# Designing a minibinder against a DUF559 domain-containing protein

The target is a DUF559 domain-containing protein from a Caulobacteraceae bacterium, and the sequence shown may be just one domain of it.

Target sequence: MKPATKFEILWRSLGGCELKKEYQFAPKRKFRMDYYGETNGKRFCVELEGGIYVRGRHTRPSGFLRDMEKYNLAAQLGIFVFRIPSHNISAEWIVPILKGLK

Starting binder, 77 residues: MEEKEEFKEFFRDNGDLEDFAEKFGNTRSKEDKENFLFIVEKFRELAKTGSEEDREDYLEILVQLLEVFQERLKEKQ

Co-folded model of the target and the binder:
Amino acid sequence: MKPATKFEILWRSLGGCELKKEYQFAPKRKFRMDYYGETNGKRFCVELEGGIYVRGRHTRPSGFLRDMEKYNLAAQLGIFVFRIPSHNISAEWIVPILKGLK
Amino acid sequence: MEEKEEFKEFFRDNGDLEDFAEKFGNTRSKEDKENFLFIVEKFRELAKTGSEEDREDYLEILVQLLEVFQERLKEKQ
């Protein structure tokens, strides 16, 4: 099962709110959130982080800096950023997010 | 772990899922019952058209859900 499919099933089954996929959260930037939601007066996103154990965007300076810009901008806009390792999509990672959004 | 495998075998054999869900709902919130039934229906769809790997992934999800729902019940006590 693909990580995105597993996340979406668990999120809904655990009582998570509706999410928008590949959401562009800033009108003049090409930054996109994997998942975006609004609940209980809170704006948030969930990012599925891949490539943690291999050389990828997170281990290169340009990708790392772009992620810093993205997450700082989300913070400026009042959007909570939650991150889940894509190799371990589980209730252990999702339940604390849901508790934090209550 | 052995309890989880017995649980998976019950669902693989397409045990009486409606009876189980009814009994589960009698001891859980309406939301937890509805969320559980949602995943059971997805598992039944995959049993018809899905791979064995996909079915095993759904069984693991079911086990995780039951563990979370049981913990939610304990927190109310």

The site is largely helical. It combines the target's N-terminal stretch, from M1 to G15, with a patch running from S90 to K99. Hydrophobic side chains such as I9, L10, L14 and V95 lie among polar ones such as K6, R12 and S13. The starting binder, which is the first lead, meets this surface with its helices 3 and 4. All mutations are in the binder.

Every structure here, like every gain, loss or lack of change, is a computed estimate rather than a measurement.

## Step 1: R72→I and E75→H

With R72→I and E75→H, the modelled interface deteriorates. In the starting design, R72 hydrogen-bonds to the backbone of target L14, and E75 forms a salt bridge with target K99. Isoleucine cannot donate that bond and histidine lacks the negative charge, so either loss may matter. The variant has no reliable pose and is dropped.

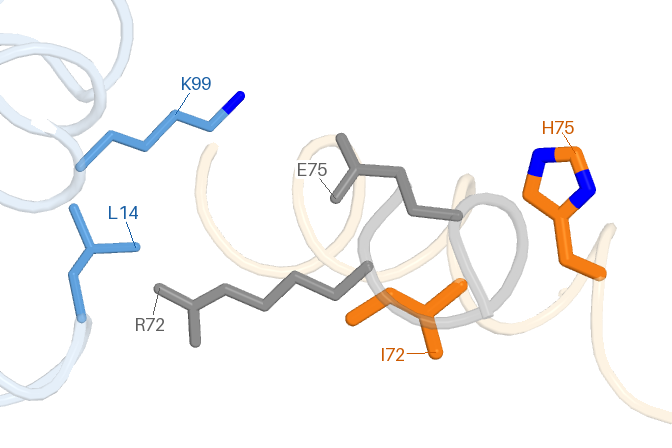
R72→I and E75→H beside target L14 and K99, with old side chains in gray, new ones in orange and target residues in blue. In every panel, a dashed line is a polar contact in that particular model; only those that persist from model to model count as bonds in the text.

## Step 2: N35→M and D57→V

N35→M with D57→V is predicted to be damaging. N35 on helix 3 and D57 on helix 4 hydrogen-bond to the backbone of target S13 and M1, respectively. Both replacements are nonpolar, but without a dependable pose the cause stays open. The starting design remains the current lead.

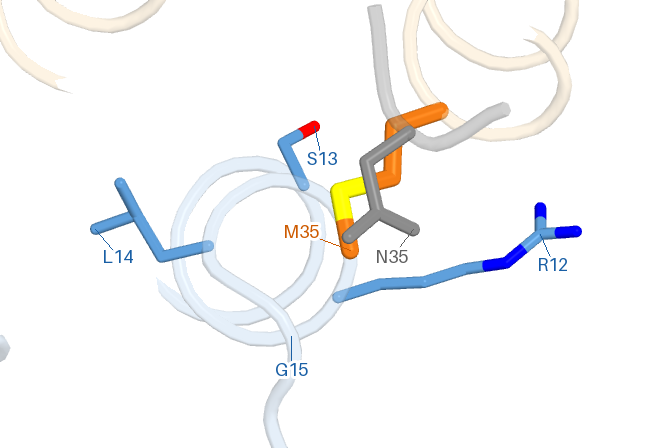
N35→M beside target R12, S13, L14 and G15.

## Step 3: I39→L and R72→W

Combining I39→L and R72→W makes the modelled interface deteriorate sharply, and the pair is discarded. I39 rests against target I9, and leucine is a conservative replacement. The more drastic swap of flexible arginine for a rigid ring beside target L14 is the likelier cause, though no trustworthy pose emerges to check this.

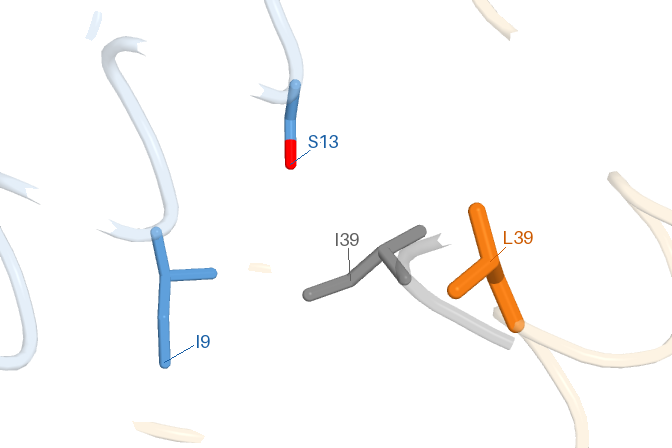
I39→L beside target I9 and S13.

## Step 4: S29→T and N35→A

S29→T and N35→A are predicted to be tolerated. Loop position 29 makes no lasting target contact with either side chain. A35 still touches target S13 but gives up the backbone hydrogen bond, suggesting that this bond is dispensable. With no clear gain, neither mutation is kept.

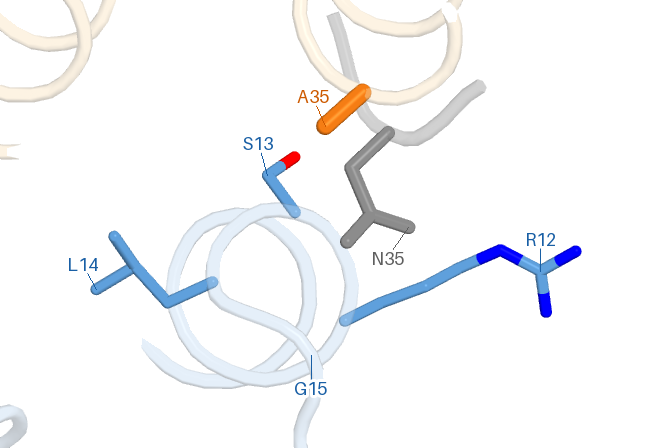
N35→A beside target R12, S13, L14 and G15.

## Step 5: I39→M and D57→T

After I39→M and D57→T, the modelled interface is about as good as before. M39 preserves the contact with target I9. T57 lies against target M1 and K6 without bonding to the M1 backbone, while binder D54 picks up such a bond, which may compensate. The current lead stays.

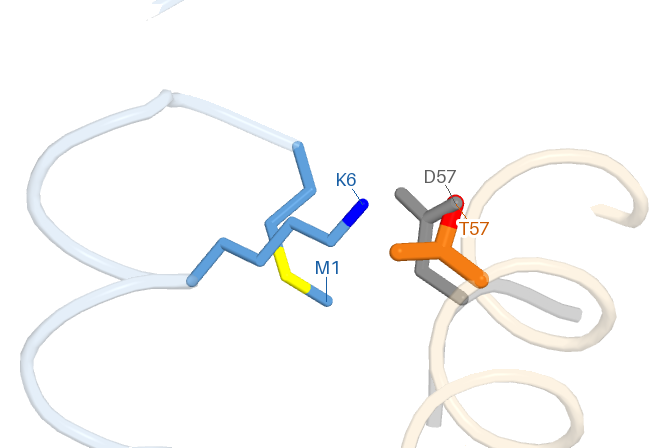
D57→T beside target M1 and K6.

## Step 6: N35→Q and Q64→R

The pair N35→Q and Q64→R is predicted to be damaging and is set aside. Q64 normally sits against target S90 and hydrogen-bonds to the backbone of A91. A longer, charged arginine may fit poorly there, or glutamine may crowd target S13. The pose is too uncertain to tell.

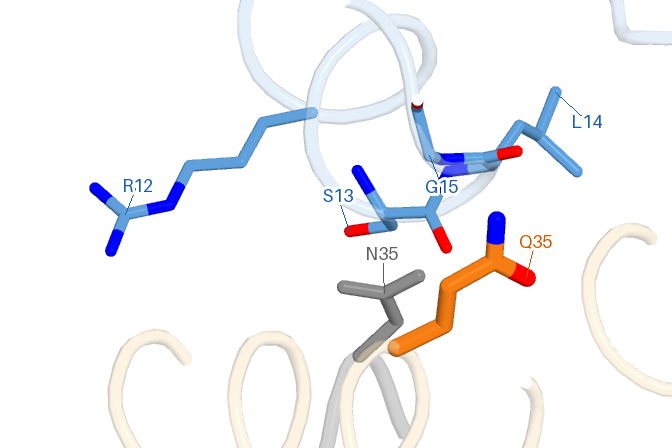
N35→Q, laid onto the earlier design's pose, beside target R12, S13, L14 and G15.

## Step 7: L65→I and F69→Y

With L65→I and F69→Y, the modelled interface improves. F69 only grazes target S13, whereas Y69 packs against it and hydrogen-bonds to its backbone, as the added hydroxyl allows. Position 65 trades target L14 for L10 while keeping S13. Binder R72 gains packing on L14, and I61 loses target I9. The new bond is a plausible reason for the gain, but either mutation may contribute. Both enter the current lead.

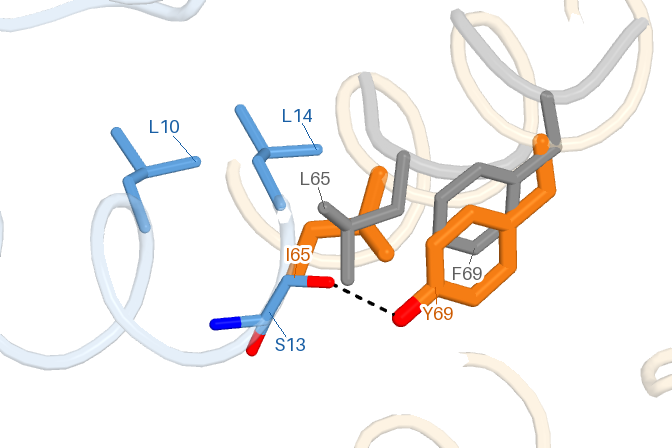
L65→I and F69→Y beside target L10, S13 and L14.

## Step 8: Y58→F and I61→L

Y58→F together with I61→L is predicted to be advantageous, and both are kept. The ring at 58 switches from target M1 to I9. L61 likewise exchanges M1 for I9 while retaining target K6 and L10. Elsewhere, binder K42 meets I9 as I39 leaves it, D57 touches K6, and N35 hydrogen-bonds to target R12. Better nonpolar coverage of I9 may explain the result.

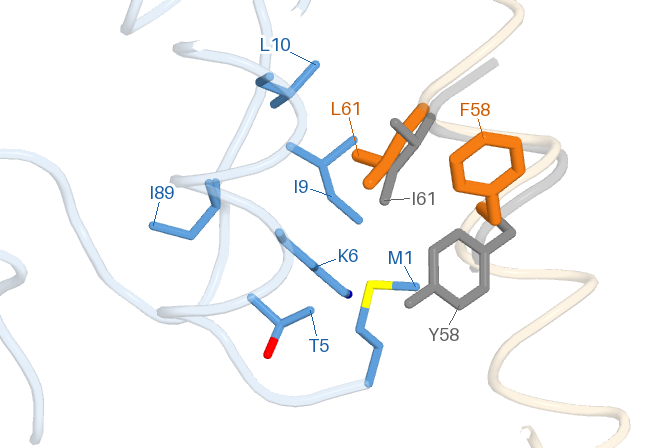
I61→L and Y58→F beside target M1, T5, K6, I9, L10 and I89.

## Step 9: L61→V and R72→L

L61→V with R72→L is predicted to be severely damaging, leaving no credible pose. Valine may be too short to span target K6, I9 and L10, and leucine cannot replace the arginine's bond to the target L14 backbone. The current lead is unchanged.

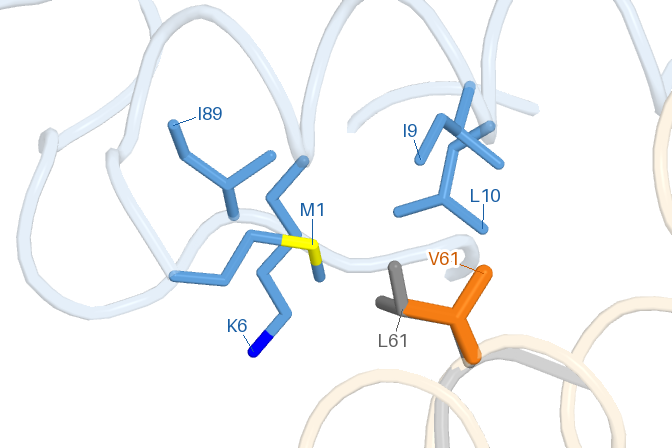
L61→V beside target M1, K6, I9, L10 and I89.

## Step 10: F38→L and I39→M

Under F38→L and I39→M, the modelled interface holds roughly steady. L38 lies against target R12 as phenylalanine does, so an aromatic ring seems optional. M39 keeps target S13 and adds I9, while binder N35 loses its bond to R12. Neither mutation is carried forward.

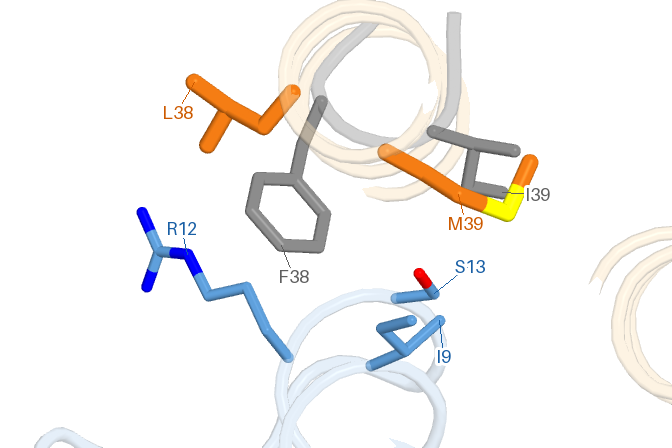
F38→L and I39→M beside target I9, R12 and S13.

## Step 11: D54→I and R72→Y

When D54→I accompanies R72→Y, the modelled interface deteriorates. I54 loses the bond to the target M1 backbone and only brushes that residue. Y72 loses the bond to target L14 and finds no stable contact, and binder Y69 stops packing on target S13. Losing polar anchors at both ends of the site probably accounts for the decline, and the pair is dropped.

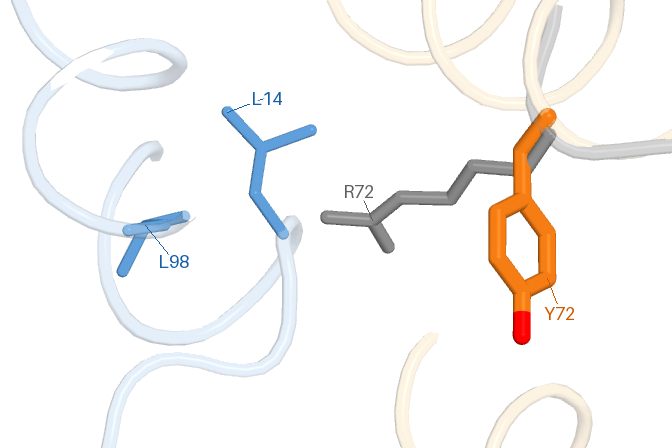
R72→Y beside target L14 and L98.

## Step 12: I39→V and F43→V

I39→V and F43→V are predicted to be advantageous, and this variant becomes the current lead. Both shrink side chains on helix 3. V39 touches target S13 more lightly than isoleucine does, and position 43 has no persistent target contact before or after. The contacts do not explain the gain.

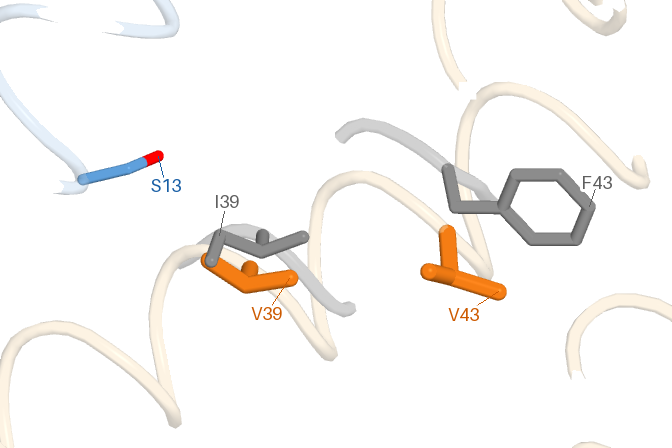
I39→V and F43→V beside target S13.

## Step 13: D54→F and Q64→K

D54→F plus Q64→K causes a large deterioration of the modelled interface, with no reliable pose, and is discarded. D54 only skims target M1 in the current lead, while Q64 contacts target S90 and A91. As in step 6, a long positive side chain may be a poor substitute for glutamine, though the bulky F54 could also be responsible.

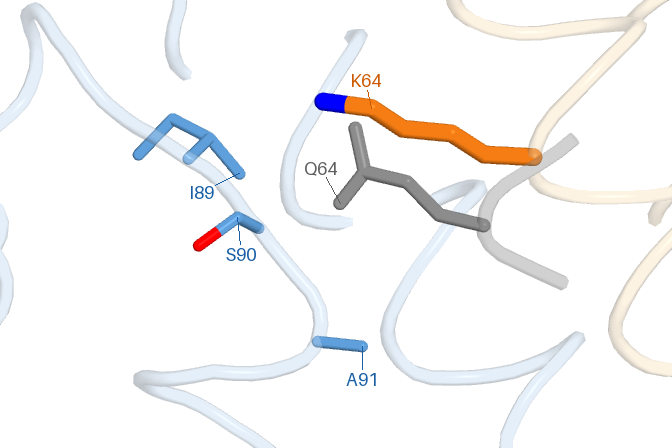
Q64→K beside target I89, S90 and A91.

## Step 14: F38→Y and L61→F

F38→Y and L61→F are predicted to be damaging. Y38 keeps target R12 but loses S13. F61 adds target M1 to K6, I9 and L10, and the pose shifts. Binder L46 reaches target M1 and T5, and Q64 reaches L10, but N35 stops packing on S13 and D57 loses both its packing and its bond to M1. The extra bulk may displace the binder. The current lead stands.

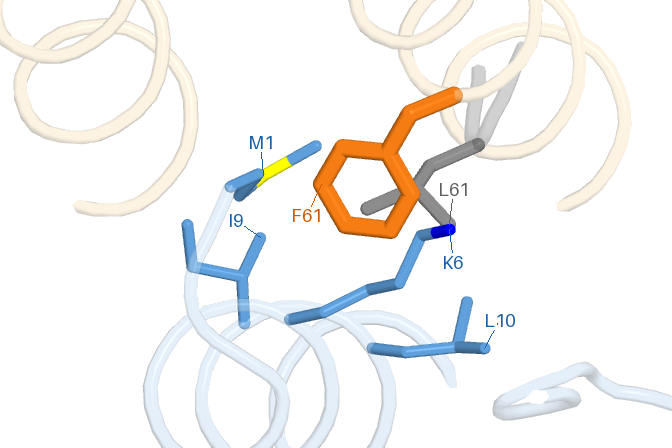
L61→F beside target M1, K6, I9 and L10.

## Step 15: N35→A and L46→Y

The modelled interface with N35→A and L46→Y improves, and both join the current lead. A35 keeps target S13 but gives up the bond to target R12. L46 has no consistent target contact, whereas the longer Y46 reaches target M1 and I9, and binder K42 leaves I9. Since N35→A belongs to a neutral pair in step 4, the tyrosine is the likelier source of the gain, although the background differs.

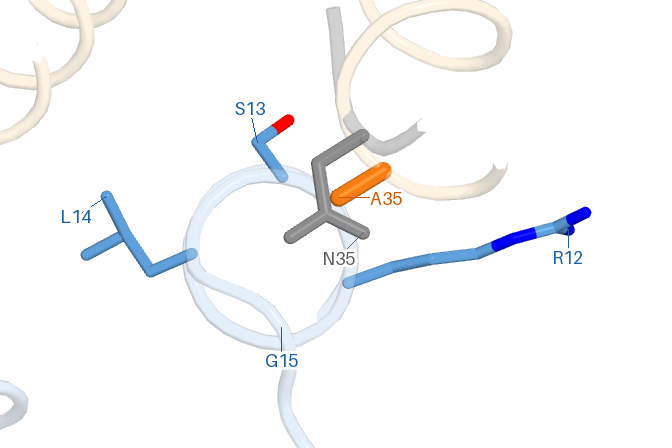
N35→A beside target R12, S13, L14 and G15.

## Step 16: T27→N and F38→W

Introducing T27→N and F38→W is predicted to be damaging, so neither is kept. Position 27, on helix 2, has no lasting target contact in either form. W38 meets target I9, R12 and S13, just as F38 does, so the contacts offer no explanation.

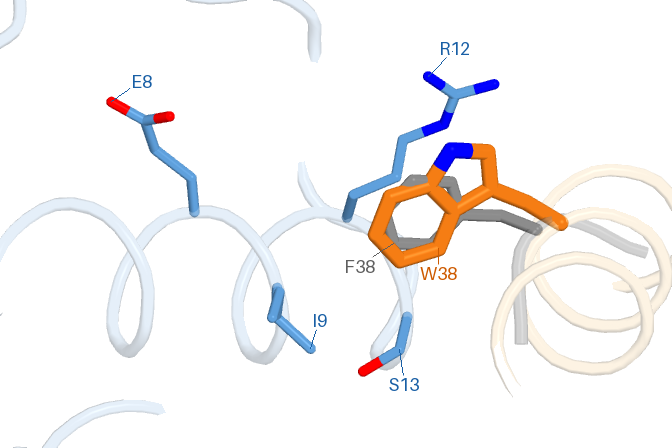
F38→W beside target E8, I9, R12 and S13.

## Step 17: F38→W and D54→E

With F38→W and D54→E, the modelled interface deteriorates, and the current lead stays. W38 again keeps the same partners. E54 retains the charge but loses the bond to the target M1 backbone, suggesting that length matters here. Binder D57 also loses contact with target K6.

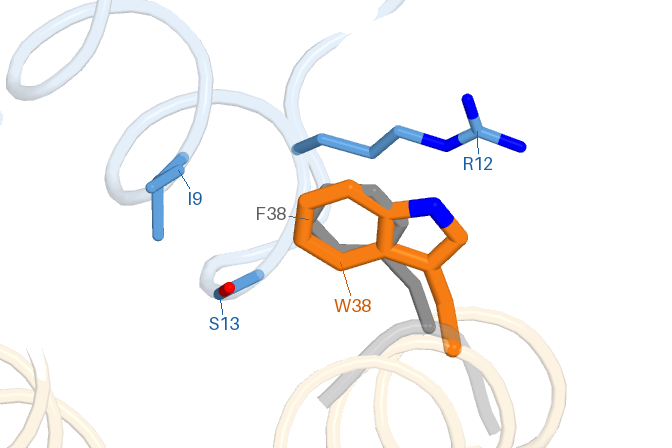
F38→W beside target I9, R12 and S13.

## Step 18: R12→D and F38→W

R12→D, on the binder's helix 1, and F38→W are predicted to be damaging and are dropped. Binder position 12 makes no steady target contact either way, and W38 still lies against target I9, R12 and S13. Tryptophan is never tested alone, but a decline with each of its different partners suggests that it is too bulky here.

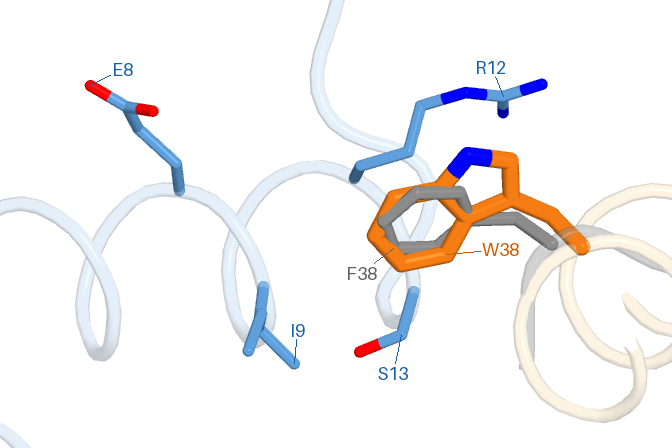
F38→W beside target E8, I9, R12 and S13.

## The final design

The best design is the one from step 15, carrying N35→A, I39→V, F43→V, L46→Y, Y58→F, I61→L, L65→I and F69→Y. Its interface is confidently predicted and, in the model, greatly improved over the start.

Final sequence: MEEKEEFKEFFRDNGDLEDFAEKFGNTRSKEDKEAFLFVVEKVREYAKTGSEEDREDFLELLVQILEVYQERLKEKQ

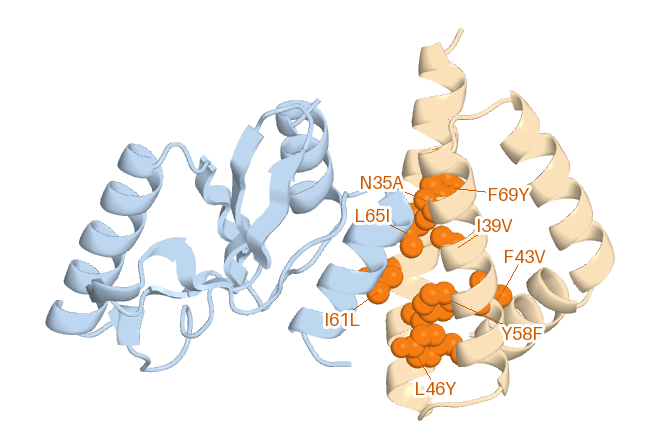
The whole final complex, with the target in pale blue, the binder in pale orange and side chains that differ from the start as orange spheres.

## What this target wants from a binder

The predictions favor a closely fitted hydrophobic center. Binder F38, Y46, F58 and L61 surround target I9, while L61, I65 and V68 together cover target L10, L14 and V95. Medium aliphatic side chains suit 61 and 65, and small ones suffice at 35 and 39, beside target S13.

Around this center, the models favor hydrogen bonds to the target's backbone: binder D54 and D57 to M1, Q64 to A91, Y69 to S13 and R72 to L14. Every variant that replaces D54, Q64 or R72 fares worse, whereas threonine at 57 appears tolerated.

The predictions argue against tryptophan or tyrosine at 38, valine or phenylalanine at 61, positive charge at 64, and hydrophobic or aromatic residues at 54 and 72. Because all mutations come in pairs, these single-position preferences remain inferences.